Mutations in a minibinder against an HTH hxlR-type domain-containing protein

The binder covered a mostly helical surface of its target, an HTH hxlR-type domain-containing protein, where exposed leucines lay beside lysine and arginine side chains. All structures were predicted, and the binding changes came from a computational assessment of those interfaces, with nothing measured.

Target sequence: MLTKEELPFCPVATTVDLIGNKWKLLILRELLGGTKRFNEMHRAIDGISQKVLTQNLRKMEEDGIVTRTVFAEVPPKVEYSLSELGNSLRPMCGE

Starting binder, 63 residues: MNSFSSSESRRKLFQRFLNEVIEELDKNDSGVSVEEIMERTASNYGDPPEFEHFAPFLRKVLN

Along the binder's first helix, F14, L18 and I22 lay across target L25, L26, L28, R29 and L32. On its third helix, F57, K60, V61 and L62 also met the target. Each mutant was made from the best design so far, called the template, and mutated positions always belong to the binder.

The first mutant was N19→Y/L25→Y/L62→V. Binder N19 had hydrogen-bonded to target R29, binder L25 had rested on target K22, and L62 on target N21, K24 and L25. This binder was predicted to bind far more weakly than the template. It could not be placed reliably, perhaps because three contacting side chains changed shape at once.

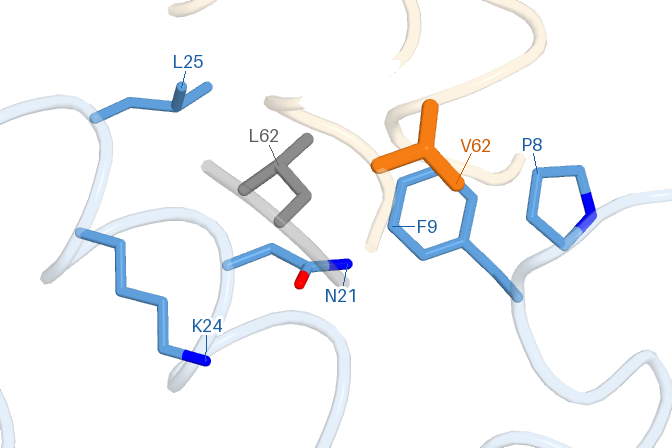
L62→V overlaid on the template's pose near target N21, K24 and L25, with the old side chain gray, the new one orange and target residues blue. Throughout, dashed lines are the polar contacts of just the one model drawn; a bond that most other predictions lack is treated as absent in the text.

In H53→E/R59→P/K60→L/L62→P, the first two positions had no steady contact, K60 had met target I65 and formed a salt bridge with target E84, and L62 had covered target N21, K24 and L25. The set was predicted to be highly detrimental to binding. No dependable pose emerged, and two prolines probably disrupted the third helix.

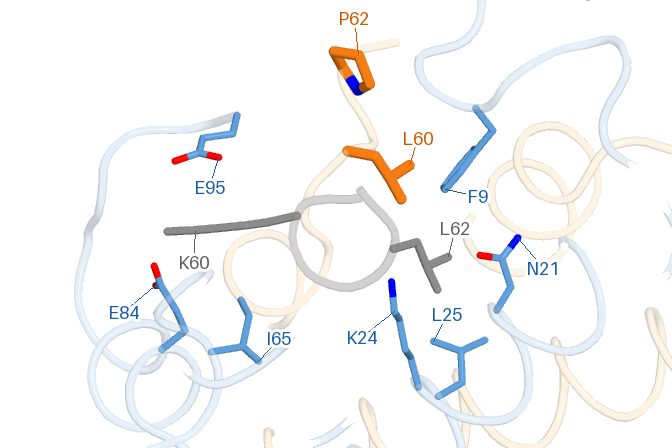
K60→L/L62→P overlaid on the template's pose near target N21, K24, L25, I65 and E84.

G31→Q/F57→S/L62→T changed a loop glycine without steady contacts, the ring lying on target L28, E84 and L85, and the leucine beside target N21. The mutant's computed affinity was far lower than the template's. Its placement was uncertain, plausibly because small polar side chains could not cover the same nonpolar surface.

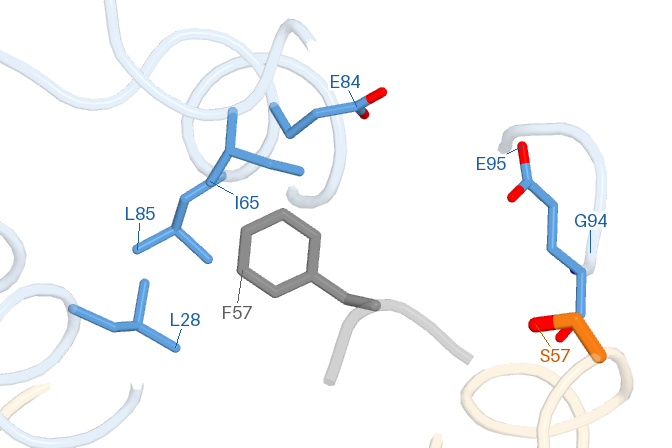
F57→S overlaid on the template's pose near target L28, I65, E84 and L85.

Next came S33→W/F57→Y/R59→N, in which only F57 had held steady contacts, with target L28, E84 and L85. This binder was expected to bind much more weakly than the template, and it had no reliable pose. Burying a tyrosine hydroxyl among leucines may have been costly, though the other mutations could have contributed.

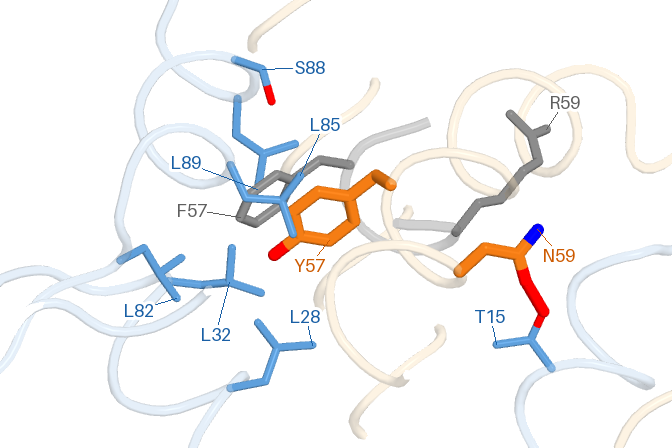
F57→Y/R59→N with target L28, L32, L82, L85, S88 and L89.

F14→I/L18→W/E35→I/R59→Y altered two contacting positions: F14 had lain on target L28 and L32, and binder L18 on target L25, L28 and R29. Applied to the template, it was predicted to harm binding severely. No clear binding arrangement was found. Tryptophan may have been too large for the middle of the interface, and isoleucine too short to replace the ring.

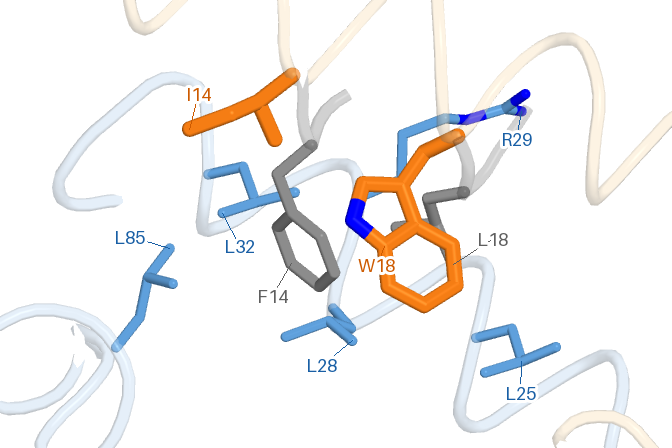
F14→I/L18→W overlaid on the template's pose near target L25, L28, R29 and L32.

Before R11→L/L25→I/V34→I/N63→Q, R11 had hydrogen-bonded to the backbone of target L32, binder L25 had rested on target K22, V34 had grazed target N21, and N63 had no steady partner. The mutant's modelled affinity was higher than the template's. I25 now reached target L18 as well as K22, and I34 brushed target L18, N21 and L25. L11 lightly touched target L32 and L89, and Q63 target K59 and D63. Wider nonpolar coverage around target L18 may have helped. All four mutations were carried forward.

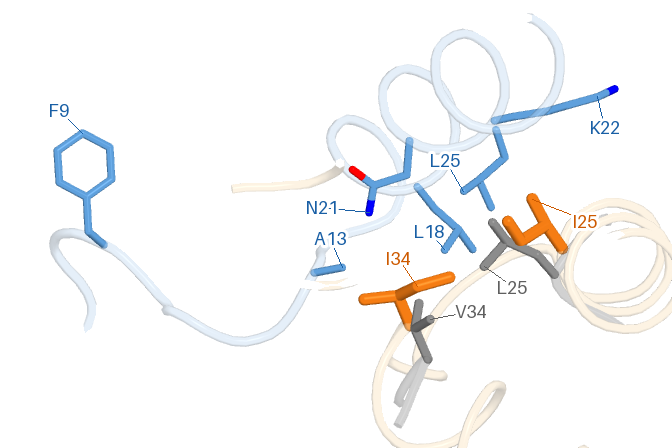
L25→I/V34→I with target L18, N21, K22 and L25.

In S7→A/V32→L/A55→I, only V32 had touched the target, lightly, at its A13 and L18. This binder was predicted to bind more strongly than the template and replaced it. A7 skimmed target L89 through M92, binder L32 grazed target T14 and L18, and I55 made no steady contact. Elsewhere, binder I22, I34 and I37 settled against target K22, N21 and L18 respectively, while R10 left target L89. The benefit may have come from a small shift in how the binder sat.

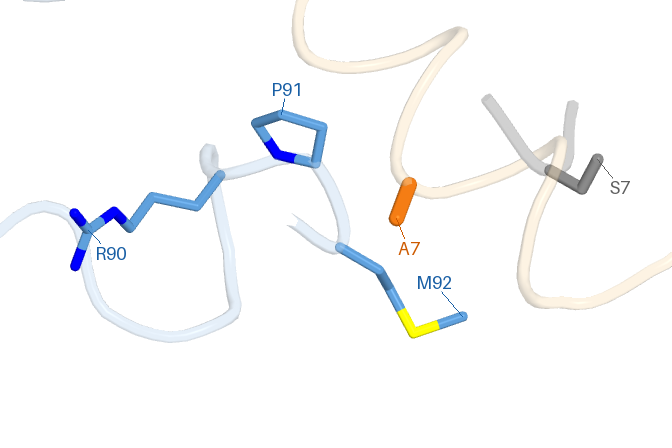
S7→A near target R90, P91 and M92, with the earlier binder overlaid on the new pose.

Q15→M/S33→N/M38→L replaced a glutamine just reaching target L32, a serine grazing target L18 and a methionine without steady contacts. The combination was predicted to benefit binding and became the template. M15 lay against target R29 and L32, N33 brushed target T14 and L18, and L38 stayed clear, while binder L62 lost target K24. Methionine's flexible nonpolar chain probably suited the leucine and the arginine's aliphatic stem, although it was not tested alone.

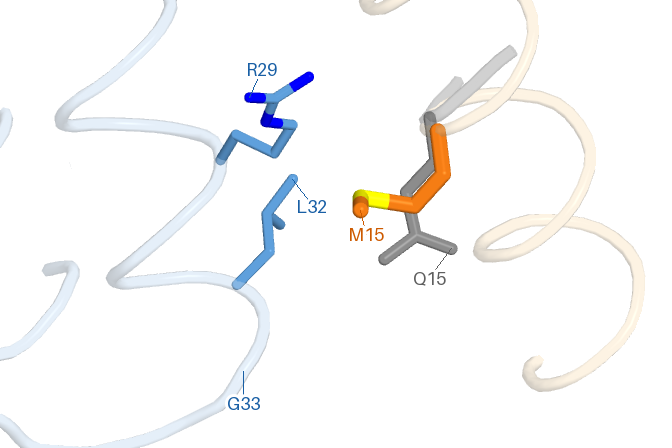
Q15→M with target R29, L32 and G33.

For R10→E/I34→A/K60→E/L62→I, the old contacts were R10 with target P91, I34 with target L18 and N21, K60 with target I65, and L62 with target N21 and L25. Predicted affinity was lower than the template's. I62 kept both partners and binder V61 gained target K24, but A34 lost target L18. E10 only grazed target L89, and E60 target D63 and I65. Thinner packing at these three positions was the likely cost.

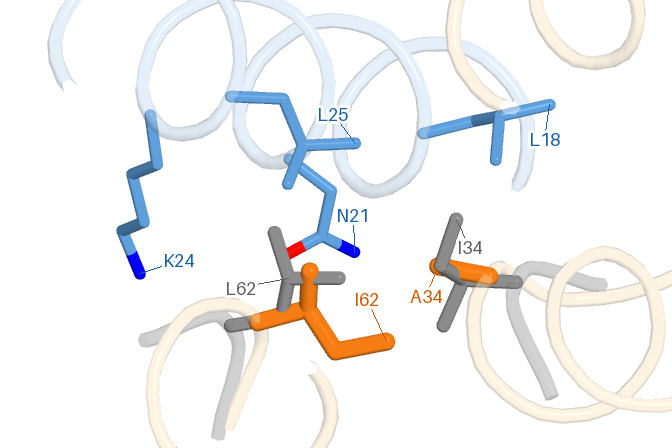
I34→A/L62→I with target L18, N21, K24 and L25.

M15→D/I22→E/D26→Q/I34→W followed. M15 had covered target R29 and L32, I22 target K22, L25 and L26, and I34 target L18 and N21, while D26 had paired with target K22. This binder was computed to bind far more weakly than the template. D15 and E22 both formed salt bridges with target R29, but Q26 lost the bridge to target K22 and W34 kept only target N21. Binder F14 came off target L28 and L32, and binder L18 off target L25. The new charge pairs apparently could not repay the lost hydrophobic packing.

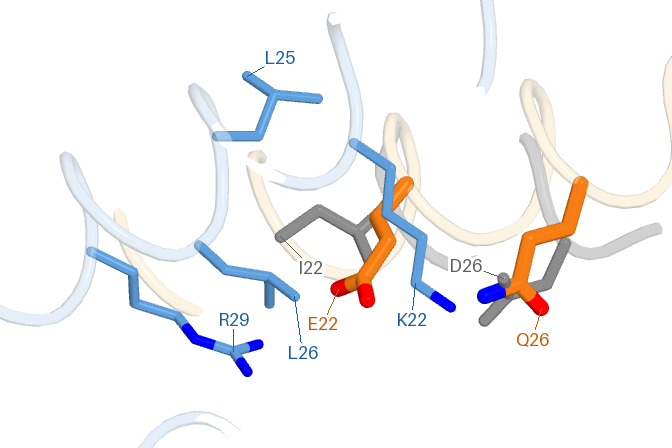
I22→E/D26→Q with target K22, L25, L26 and R29.

K27→E/T41→A/E50→T changed one residue in each helix, none in steady contact with the target. It was predicted to be strongly detrimental to binding. The new residues made no steady contacts either, though binder I22 lost target K22 and binder N28 lost target L18. The effect was presumably indirect, and the contacts did not explain its size.

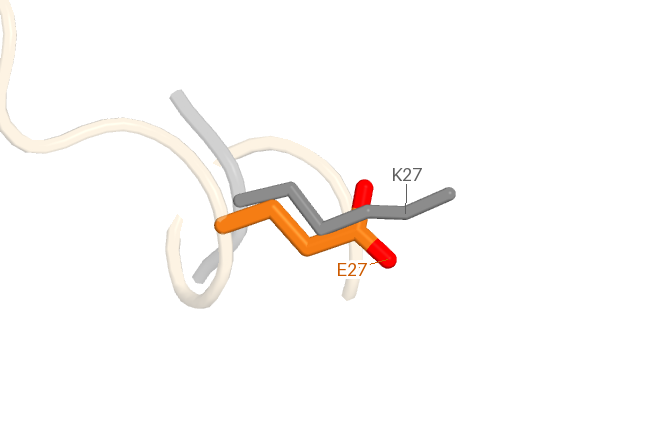
K27→E, with no target residue close enough to be drawn.

In I22→H/I37→L/F57→Y, I22 had sat on target K22, L25 and L26, I37 on target L18, and F57 on target L28, I65 and L85. Expected affinity fell far below the template's. The complex could not be modelled with confidence, possibly because polar groups entered two largely nonpolar patches.

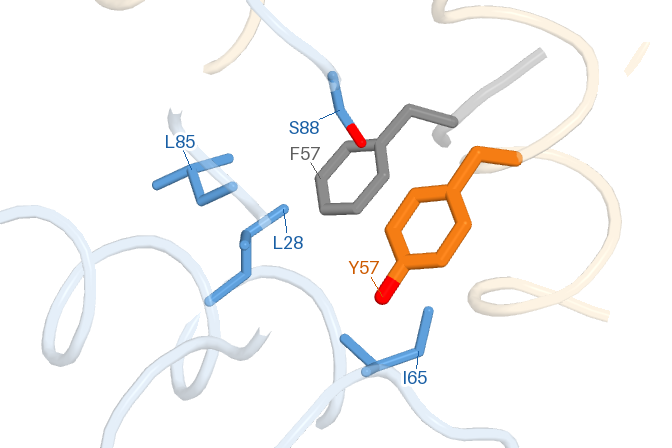
F57→Y overlaid on the template's pose near target L28, I65, L85 and S88.

R10→G/N28→E/L58→R replaced residues that had met target P91, target L18 and, faintly, target L25 and L28, respectively. This binder was predicted to bind much more weakly than the template, with no trustworthy pose. Arginine may have put a charge where the third helix approached the target's leucines, and glycine may have loosened the first helix.

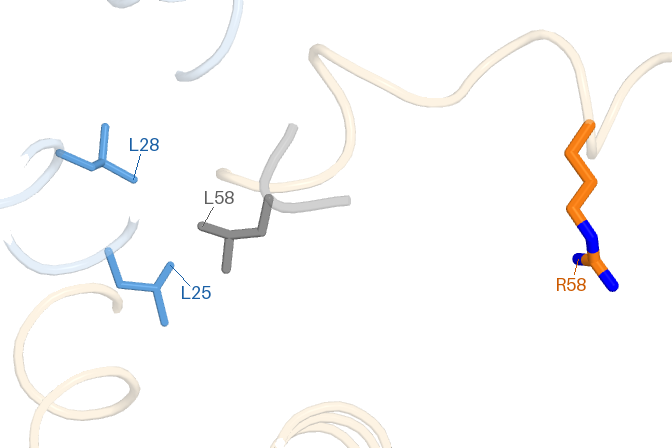
L58→R overlaid on the template's pose near target L25 and L28.

Before R10→M/L32→S/I34→Y, R10 had rested on target P91, binder L32 had brushed target T14 and L18, and I34 had covered target L18 and N21. The mutations were predicted to impair binding greatly. M10 moved to target L89, S32 kept the light contacts, and Y34 hydrogen-bonded to the backbone of target D17, L18, N21 and K22. The backbone of binder L62 also bonded to target N21. However, binder I22 lost target K22 and I37 lost target L18, suggesting that the bulky ring gained hydrogen bonds at the expense of neighbouring packing.

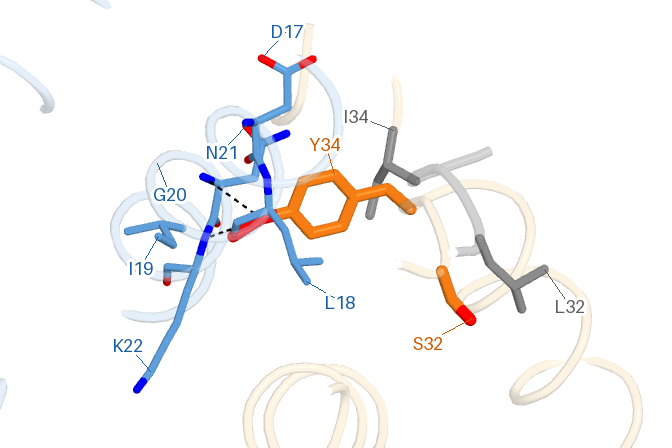
L32→S/I34→Y with target D17 through K22.

D26→E/I34→Q/F57→P altered the salt bridge to target K22, the isoleucine on target L18 and N21, and the ring on target L28, I65 and L85. Computed affinity was far lower than the template's, and the binding position was unresolved. Proline removed the ring and probably distorted the third helix too.

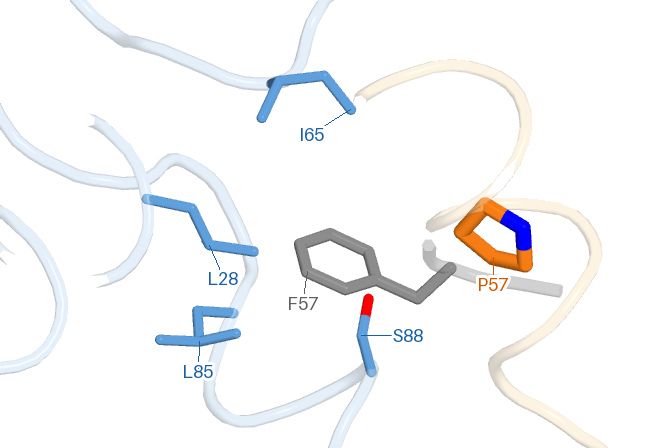
F57→P overlaid on the template's pose near target L28, I65, L85 and S88.

In V21→D/I37→F/F57→A, V21 had grazed target L25, I37 had met target L18, and F57 had spanned target L28, I65 and L85. This binder was modelled as binding far more weakly than the template. It found no convincing pose. Alanine likely left a gap, while aspartate brought a charge near a target leucine.

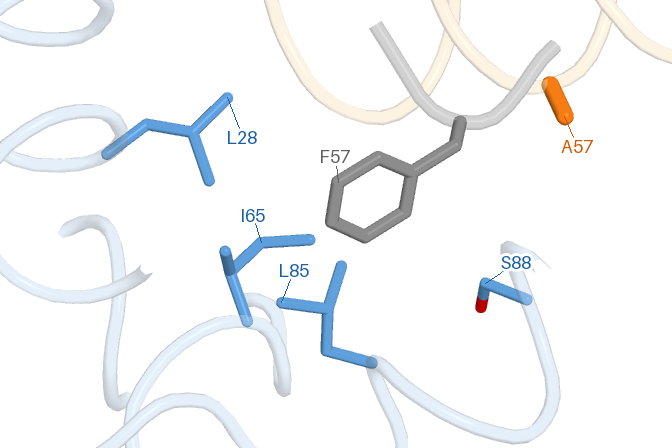
F57→A overlaid on the template's pose near target L28, I65, L85 and S88.

With L32→M/V61→E/L62→T, binder L32 had lightly touched target T14 and L18, V61 had rested on target I65, and L62 on target N21 and L25. The set was predicted to be very damaging to binding. No reliable complex resulted, perhaps because the end of the third helix lost two adjacent hydrophobic side chains.

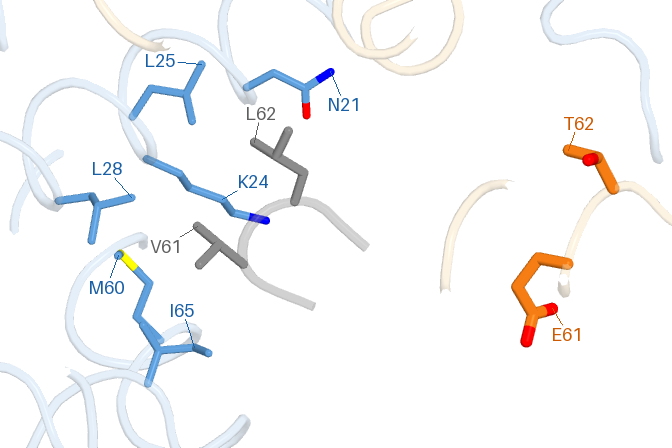
V61→E/L62→T overlaid on the template's pose near target N21, K24, L25 and I65.

The best design was the template produced by Q15→M/S33→N/M38→L, which also carried R11→L/L25→I/V34→I/N63→Q and S7→A/V32→L/A55→I. It was predicted to bind far better than the starting binder, with a confidently modelled interface.

Final binder: MNSFSSAESRLKLFMRFLNEVIEEIDKNDSGLNIEEILERTASNYGDPPEFEHFIPFLRKVLQ

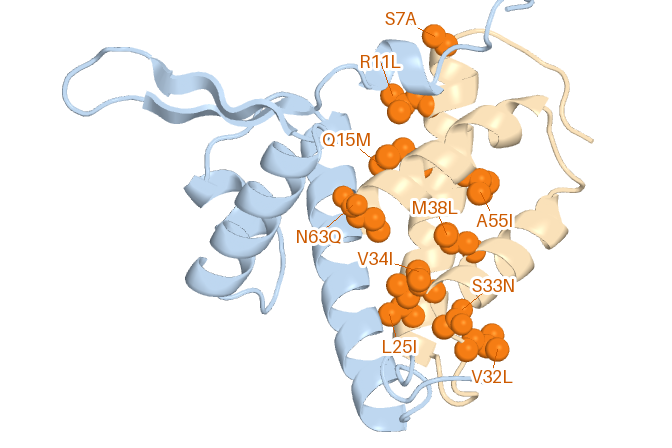
The whole final complex, with the target pale blue, the binder pale orange and side chains that differ from the start as orange spheres.

The predictions favored a continuous hydrophobic face over the target's leucines. On the binder's first helix, that meant F14, M15, L18 and I22 across target L25, L26, L28 and L32, edged by N19 bonding to target R29 and D26 pairing with target K22. Around target L18, they favored medium aliphatic side chains, with isoleucine at binder positions 25, 34 and 37. On the third helix, they favored phenylalanine at 57 against target L28, I65 and L85, valine at 61 against target I65, and leucine at 62 against target N21 and L25.

Because mutations always came in groups, these preferences remained inferences. Every mutant that replaced binder F57 lost a reliable pose, even with tyrosine, and every one that replaced I34, L62 or R10 fared worse. The predictions also argued against prolines in the third helix, charged or polar residues in the hydrophobic face, and salt bridges or hydrogen bonds gained at the cost of nonpolar packing.